Scientist: The target is a PDZ domain-containing protein from Rhabditida: MFLIQDGPIISVELERGVRGFGFSIRGGQEFGAMPLFVLRIAEDGPAAIDGRLRVGDQLISINGRDTKGLTHEEAIQLIKQHPTVRLTVRRHKLP

The starting nanobody, numbered sequentially along its chain, is: DVQLQASGGGSVQAGGSLRLSCVASQNVDDFNNMGWYRQVPGSQRERVALILRRGIRYAGSVEGRFTISRDNAKNSIYLQMNNLKPEDSAVYYCRAVDDGEYWGQGTQVTVSS

Predicted complex (target, then binder):
Amino acid sequence: MFLIQDGPIISVELERGVRGFGFSIRGGQEFGAMPLFVLRIAEDGPAAIDGRLRVGDQLISINGRDTKGLTHEEAIQLIKQHPTVRLTVRRHKLP
Amino acid sequence: DVQLQASGGGSVQAGGSLRLSCVASQNVDDFNNMGWYRQVPGSQRERVALILRRGIRYAGSVEGRFTISRDNAKNSIYLQMNNLKPEDSAVYYCRAVDDGEYWGQGTQVTVSS
């Protein structure tokens, strides 16, 4: 199949810091079923220190749960559920 | 496919100095993050010194005594450790991150009082 793979799938595990995991998301089912994407990575937060996550990464799973169909709020609650979060994301390759 | 090789550990008396080296199999500018961690048996690895996108960060316990640096020509990062204390004794690991996470094999630092 030559169907588009827009880039690699990357696995990231983060531990919650003083102000959370250090990233924000946009999208969700209630926004026209927009896929969930990393919107921002906080300076010096857990995501930035880990270094694998990038702005624009598409969230594929959160703690093993497929993100398809999640509302924005449901995704936030799932991310915050435990002291750690396991993410898989798809990284789009840009020209 | 990234290989990291850490070296430079050893035994020193308190107050002494050591310089750790980590050689990468590719240009160190290609990584998002690089740095040094250390581990005492039975504990999790702890951060020591990091080169992040926004600059260099040190653990509070080593600030002022340790200096991390980068030499792109040698595909290396270094950790200059001055005024060493017994509590600095640990296995030191270098870490590099791009899309994946890579660790070097450790190098033992032992500081005797």
């Amino acid at each position: 199949m030559f169907l588009i793979q827009d880039g690699p799938i990357i696995s990231v595990e983060l531990e919650r810091g003083v102000r959370g995991f250090g990233f924000s998301i946009r999208g969700g089912q209630e926004f026209g079923a927009m896929p969930l994407f990393v919107l921002r990575i906080a300076e010096d937060g857990p995501a930035a220190i880990d270094g694998r996550l990038r702005v624009g990464d598409q969230l594929i799973s959160i703690n093993g749960r497929d993100t398809k169909g999640l509302t924005h709020e449901e995704a936030i609650q799932l991310i915050k559920q435990h002291p750690t979060v396991r993410l898989t994301v798809r990284r789009h390759k840009l020209p | 496919d990234v290989q990291l090789q850490a070296s430079g550990g050893g035994s020193v008396q308190a107050g002494g100095s050591l310089r750790l080296s980590c050689v990468a199999s590719q240009n160190v500018d290609d990584f998002n993050n690089m740095g040094w961690y250390r581990q005492v048996p039975g504990s999790q690895r702890e951060r020591v010194a990091l080169i992040l996108r926004r600059g260099i960060r040190y653990a509070g316990s080593v600030e002022g005594r340790f200096t991390i640096s980068r030499d792109n020509a040698k595909n290396s990062i270094y950790l200059q450790m001055n005024n060493l204390k017994p509590e600095d004794s640990a296995v030191y690991y270098c870490r590099a991150v791009d899309d994946g996470e890579y660790w070097g094999q450790g190098t033992q630092v032992t500081v005797s009082s």

Colleague: All the structures and binding changes here are computed predictions, not measurements.

Scientist: Binder Val97, in CDR3, rests against target Gly51 and Arg52. Could you help me understand the effect of p.Val97Asp on recognition of the target?

Colleague: Predicted recognition suffers, so the starting design remains the parent. The variant cannot be placed reliably on the target, which leaves its contacts unknown. A carboxylate may be costly to bury against Gly51, even with an arginine nearby.

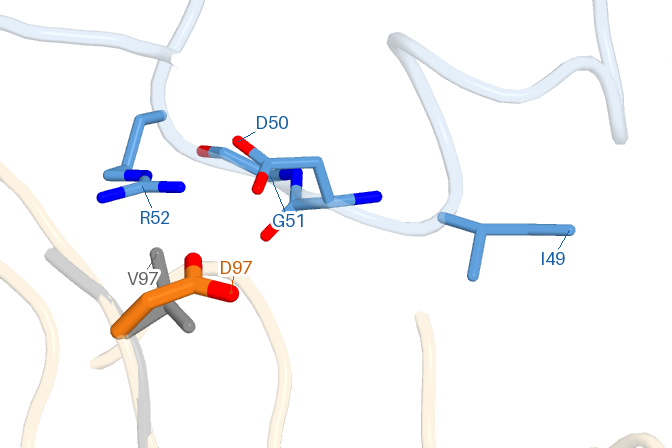
Close-up of p.Val97Asp laid onto the parent's pose, with the old side chain gray, the new one orange, and target Ile49, Asp50, Gly51 and Arg52 blue. Here and below, any dashes link polar atoms that lie close in one sampled model; the text counts only contacts that most of the models share.

Scientist: Binder Glu101, also in CDR3, packs against target Arg52 and forms a salt bridge with it, but lies near the like-charged target Asp50. Should I expect p.Glu101Ile to boost binding?

Colleague: No, expect a decline. No dependable pose emerges. In this parent, giving up the attraction to Arg52 may cost more than relieving the repulsion from Asp50 gains.

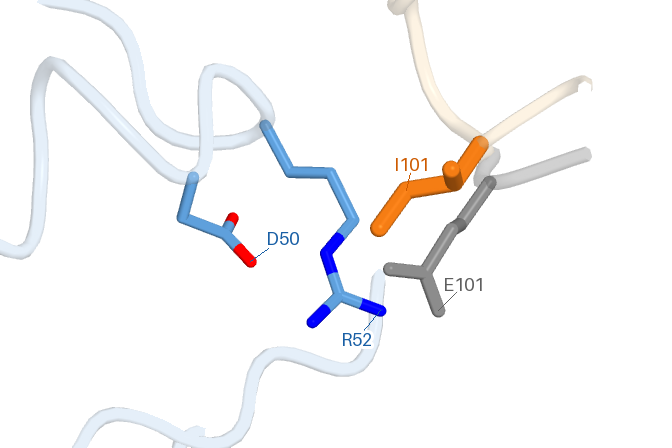
Close-up of p.Glu101Ile with target Asp50 and Arg52.

Scientist: In CDR3, binder Asp99 lies against target Ile10 and forms salt bridges with target Arg54 and Arg91. Which binds more tightly, the p.Asp99Tyr variant or the parent?

Colleague: The parent does, by prediction. The variant's position is uncertain, but a bulky, uncharged ring plausibly suits this positively charged patch less well than an acid.

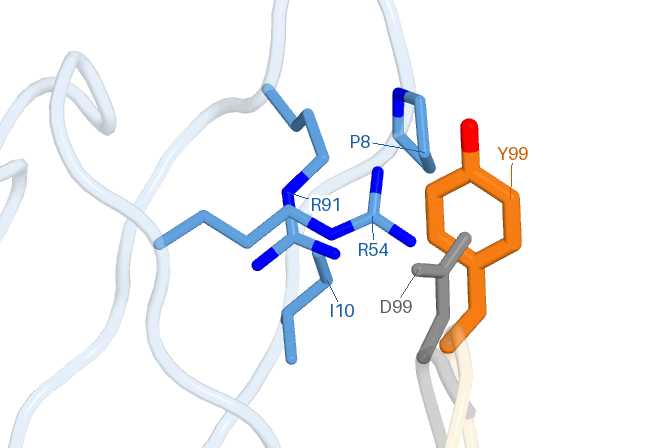
Close-up of p.Asp99Tyr with target Pro8, Ile10, Arg54 and Arg91.

Scientist: Binder Asn33, in CDR1, hydrogen-bonds to the backbone of target Ala48 and Ile49. Does p.Asn33Ala improve binding, or is it a liability?

Colleague: It's a predicted liability, and the design has no convincing bound arrangement. Alanine's methyl group cannot hydrogen-bond, so the substitution probably removes an anchor to the target's main chain.

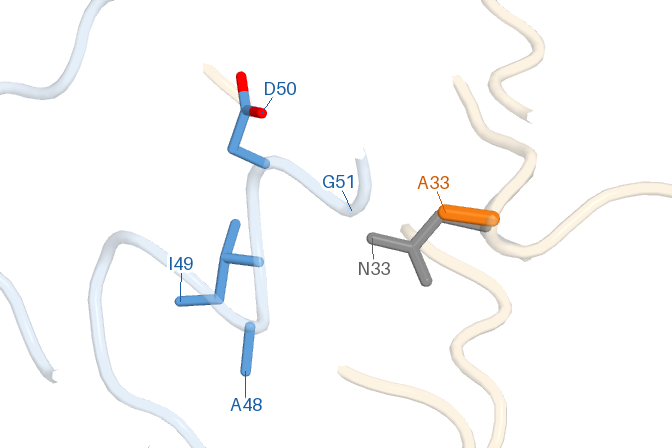
Close-up of p.Asn33Ala with target Ala48, Ile49, Asp50 and Gly51.

Scientist: Binder Asp98 only grazes target Gly51 and Arg52, while its neighbour Asp99 engages target Ile10, Arg54 and Arg91. Does the p.Asp98Asn/p.Asp99Tyr variant still hold on as well as the parent?

Colleague: No, it is expected to hold on less well. Its contacts cannot be trusted, but stripping negative charge from CDR3 may weaken attraction to the target's arginines. The tyrosine is already unfavourable alone, so the asparagine's own effect is unclear.

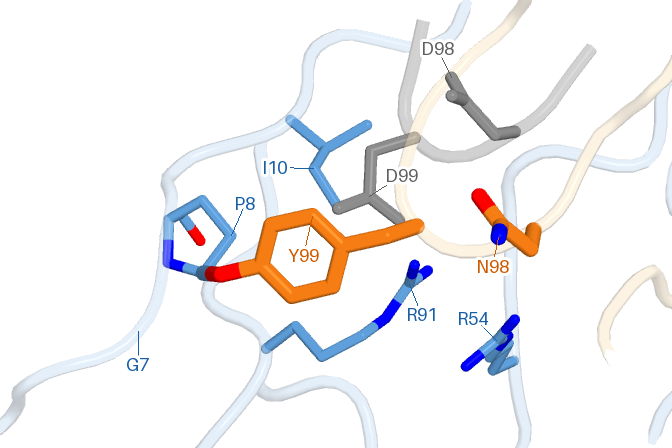
Close-up of p.Asp98Asn/p.Asp99Tyr with target Gly7, Pro8, Ile10, Arg54 and Arg91.

Scientist: Binder Leu52, in CDR2, brushes target Asp44, Ala48 and Ile49. Would the p.Leu52Phe variant outcompete the parent for the target?

Colleague: No, the prediction suggests it would lose. There is no reliable complex to inspect, though a rigid aromatic ring may fit poorly where the smaller leucine sits.

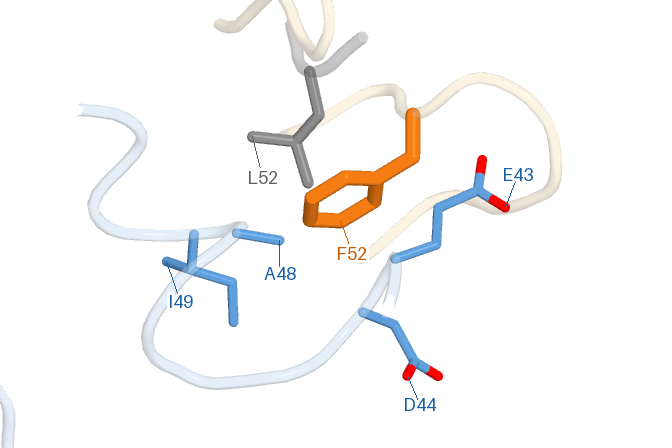
Close-up of p.Leu52Phe with target Glu43, Asp44, Ala48 and Ile49.

Scientist: Binder Leu50, in the framework, makes faint contact with target Ile49. I wonder how p.Leu50Tyr affects recognition.

Colleague: Modelled recognition suffers, and the binder's placement is unresolved. My inference is that the space beside Ile49 suits a modest aliphatic side chain better than a large aromatic one.

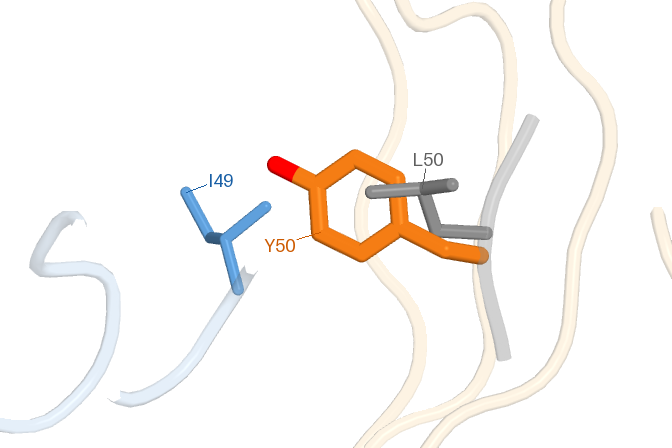
Close-up of p.Leu50Tyr with target Ile49.

Scientist: Back at binder Leu52, with its light contacts to target Asp44, Ala48 and Ile49, should I expect p.Leu52Glu to boost binding?

Colleague: No, a decline is predicted, without a trustworthy pose. Glutamate would bring negative charge near Asp44 and a nonpolar patch. Given the phenylalanine result too, leucine may offer a useful combination of moderate size and no charge.

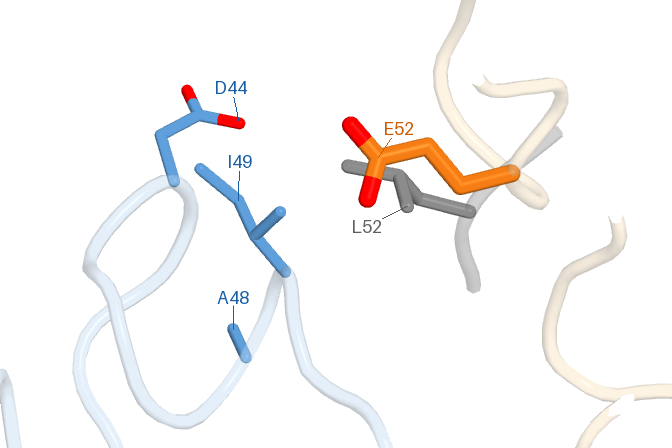
Close-up of p.Leu52Glu with target Asp44, Ala48 and Ile49.

Scientist: Binder Gly100, in CDR3, just reaches target Arg52. Compare the p.Gly100Ser variant with the parent: which binds more tightly?

Colleague: The variant is predicted to, and it becomes the parent. Serine has equally little contact with Arg52, and binder Glu101 loses its salt bridge to that residue, so the contacts don't explain the gain. Replacing a flexible glycine might steady the loop.

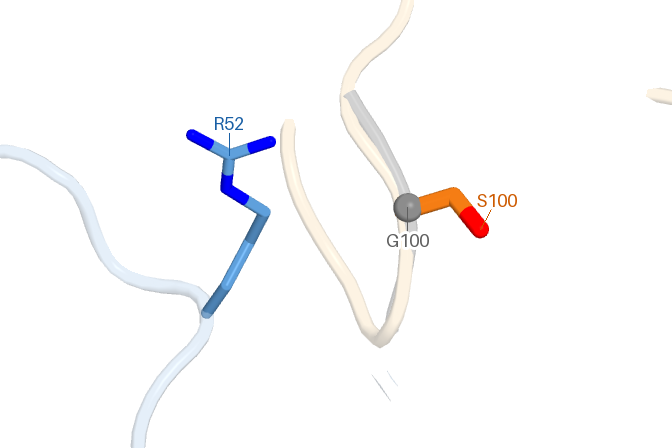
Close-up of p.Gly100Ser with target Arg52.

Scientist: In this parent, binder Val97 still sits against target Gly51 and Arg52. Does p.Val97Ala improve binding, or is it a liability?

Colleague: It improves predicted binding and is carried forward with Ser100. Ala97 packs against Gly51 alone, and binder Glu101 regains its salt bridge with target Arg52. A small nonpolar side chain may let the loop settle closely without burying a charge, as aspartate would.

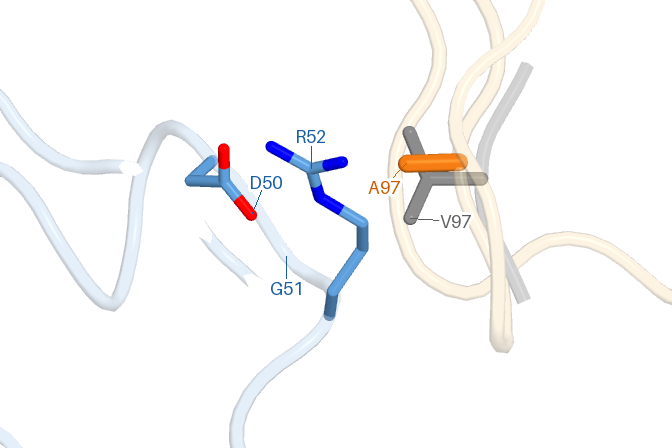
Close-up of p.Val97Ala with target Asp50, Gly51 and Arg52.

Scientist: Binder Leu50 now nestles against target Ile49. Does the p.Leu50Trp variant hold onto the target as well as before?

Colleague: No, its computed hold is weaker, so leucine stays. Tryptophan scarcely meets Ile49, and binder Asn33 loses its hydrogen bond to the backbone of target Ala48. As with tyrosine, the ring is probably too bulky, and here it seems to disturb a neighbouring anchor.

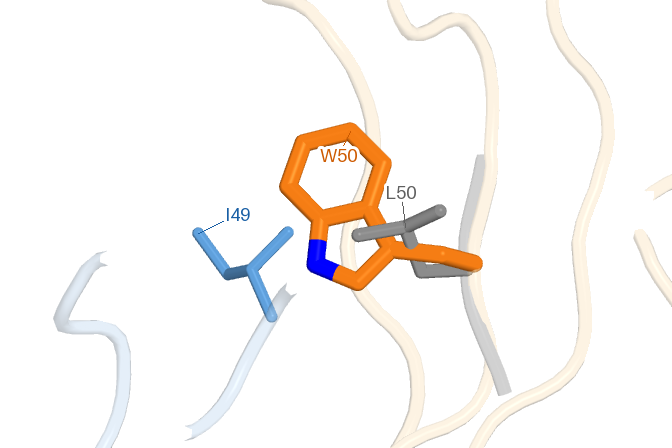
Close-up of p.Leu50Trp with target Ile49.

Scientist: Binder Asp98 still only skims target Gly51 and Arg52. Would the p.Asp98Pro variant outcompete the parent?

Colleague: No, it is predicted to lose by a wide margin, and no credible pose is found. Proline restricts the backbone as well as removing the charge, so it may distort CDR3. A residue with little direct contact is not necessarily free to change.

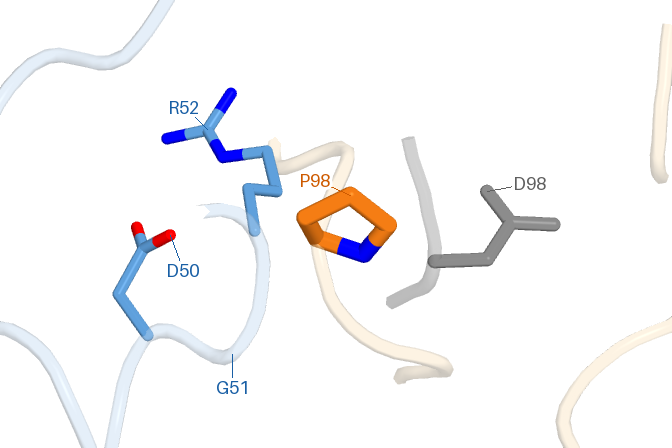
Close-up of p.Asp98Pro laid onto the parent's pose, with target Asp50, Gly51 and Arg52.

Scientist: Binder Asp99 now contacts target Ile10 and pairs with target Arg91, while binder Glu101 packs and pairs with target Arg52, near Asp50. Can you help me understand what p.Asp99Glu/p.Glu101Ile does to recognition?

Colleague: Predicted recognition improves, and both substitutions enter the parent. Glu99 lies against target Pro8 and Ile10, and Ile101 against target Arg52, neither keeping its salt bridge. Binder Asp98 now forms salt bridges with target Arg54 and Arg91. Binder Arg95 loses its salt bridge to target Asp50, but also its unfavourable closeness to target Arg52.

The loop may be finding a better overall fit. Since p.Glu101Ile alone is unfavourable in the starting design, its effect may depend on its neighbours, and neither substitution can take the credit separately.

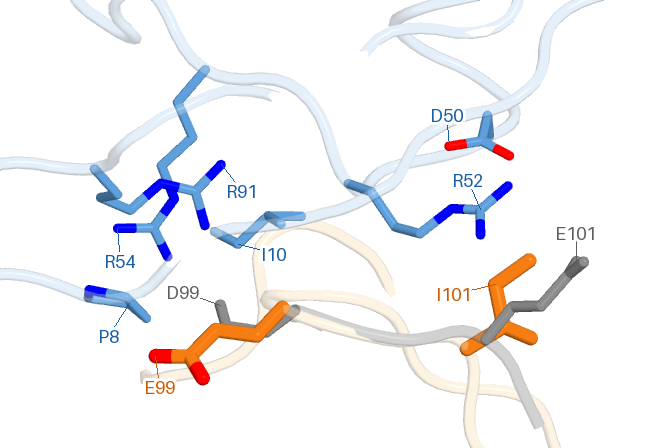
Close-up of p.Asp99Glu/p.Glu101Ile with target Pro8, Ile10, Asp50, Arg52, Arg54 and Arg91.

Scientist: Binder Asn32, in CDR1, rests on target Gly51 and hydrogen-bonds to the backbone of Gly51 and Leu53. Should I expect a boost from p.Asn32His?

Colleague: No, expect binding to decline, so asparagine stays. Histidine instead packs against target Arg54 and hydrogen-bonds to it. Binder Asn33 gains packing against target Gly51, but binder Asp98 loses its salt bridges. The compact amide probably fits the target's backbone in a way the ring cannot.

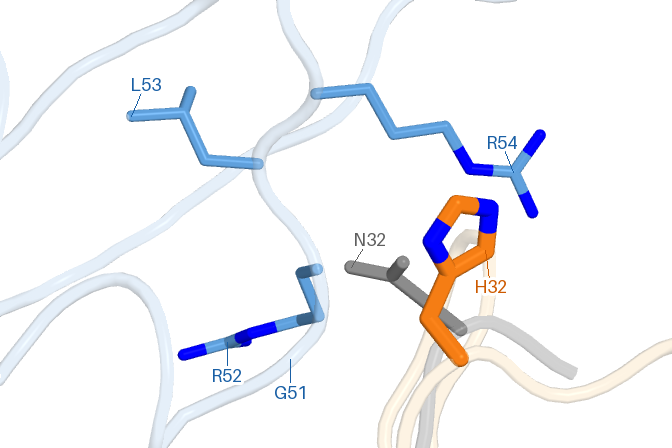
Close-up of p.Asn32His with target Gly51, Arg52, Leu53 and Arg54.

Scientist: In the parent, binder Asp98 has salt bridges to target Arg54 and Arg91. Which binds more tightly, that design or the p.Asp98Ala variant?

Colleague: The parent does, as modelled. Alanine makes only glancing contact with target Gly51, Arg52 and Arg91, and binder Glu99 no longer packs against target Pro8. Aspartate may help both by complementing the positive surface and by supporting the loop's shape.

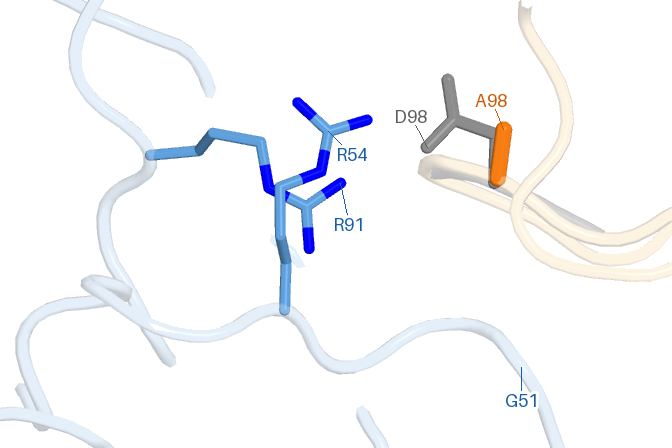
Close-up of p.Asp98Ala with target Gly51, Arg54 and Arg91.

Scientist: Binder Arg57, in CDR2, forms salt bridges with target Glu43 and Asp44 and leans on Asp44. Does p.Arg57Asn improve binding, or is it a liability?

Colleague: It improves computed binding and is kept. Asn57 merely brushes target Ile49. Binder Asn32 gains a hydrogen bond to target Arg54, while binder Asp98 loses its salt bridges with target Arg54 and Arg91. These contacts don't readily explain the gain, and they caution against judging a design by its salt bridges.

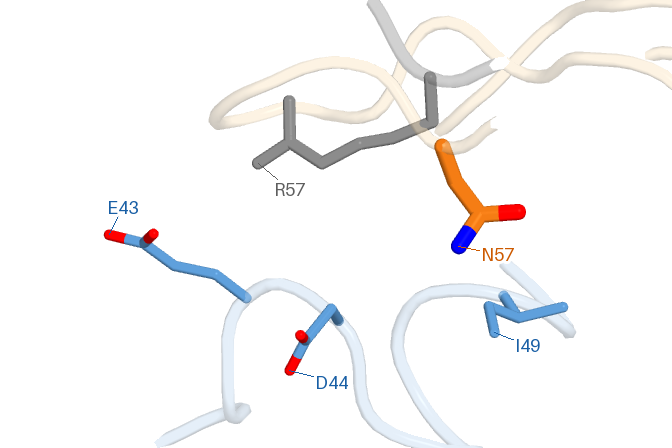
Close-up of p.Arg57Asn with target Glu43, Asp44 and Ile49.

Scientist: Which design is best overall?

Colleague: The one carrying p.Arg57Asn/p.Val97Ala/p.Asp99Glu/p.Gly100Ser/p.Glu101Ile. It is predicted to bind far better than the starting design, and its interface is modelled with confidence: DVQLQASGGGSVQAGGSLRLSCVASQNVDDFNNMGWYRQVPGSQRERVALILRRGINYAGSVEGRFTISRDNAKNSIYLQMNNLKPEDSAVYYCRAADESIYWGQGTQVTVSS

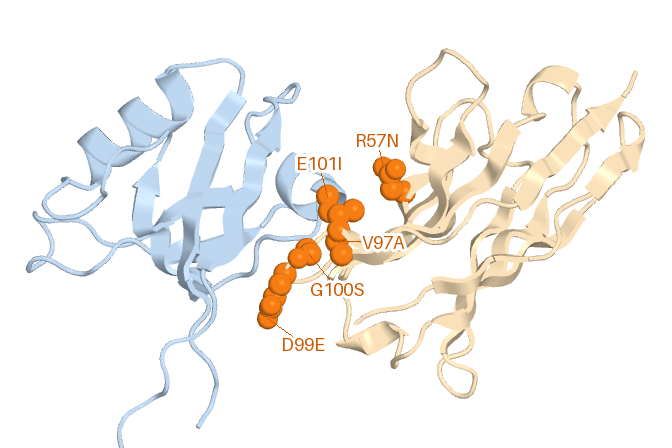
The whole final complex, with the target pale blue, the binder pale orange, and side chains that differ from the start as orange spheres.

Scientist: So what does this target want from a binder?

Colleague: The predictions favour hydrogen bonds to its backbone: from binder Asn33 to target Ala48 and Ile49, from binder Arg95 to target Asp50, and from binder Asn32 to target Gly51. Around these, they favour close packing without excess bulk. Binder Arg47 and Leu50 cover target Ile49, and the small binder Ala97 meets target Gly51. Introduced together, binder Glu99 and Ile101 suit the target's Pro8 and Ile10 patch and its Arg52, respectively.

Charge matters selectively. Binder Arg54 keeps a salt bridge to target Glu43, and aspartate is preferred at binder position 98 even though its salt bridges come and go. Yet asparagine beats arginine at binder position 57, and serine beats glycine at 100, each with little direct contact.

On the binder, the predictions argue against the aromatic rings tried at 50, 52 and 99, acids at 52 and 97, histidine at 32, alanine at 33 or 98, and above all proline at 98.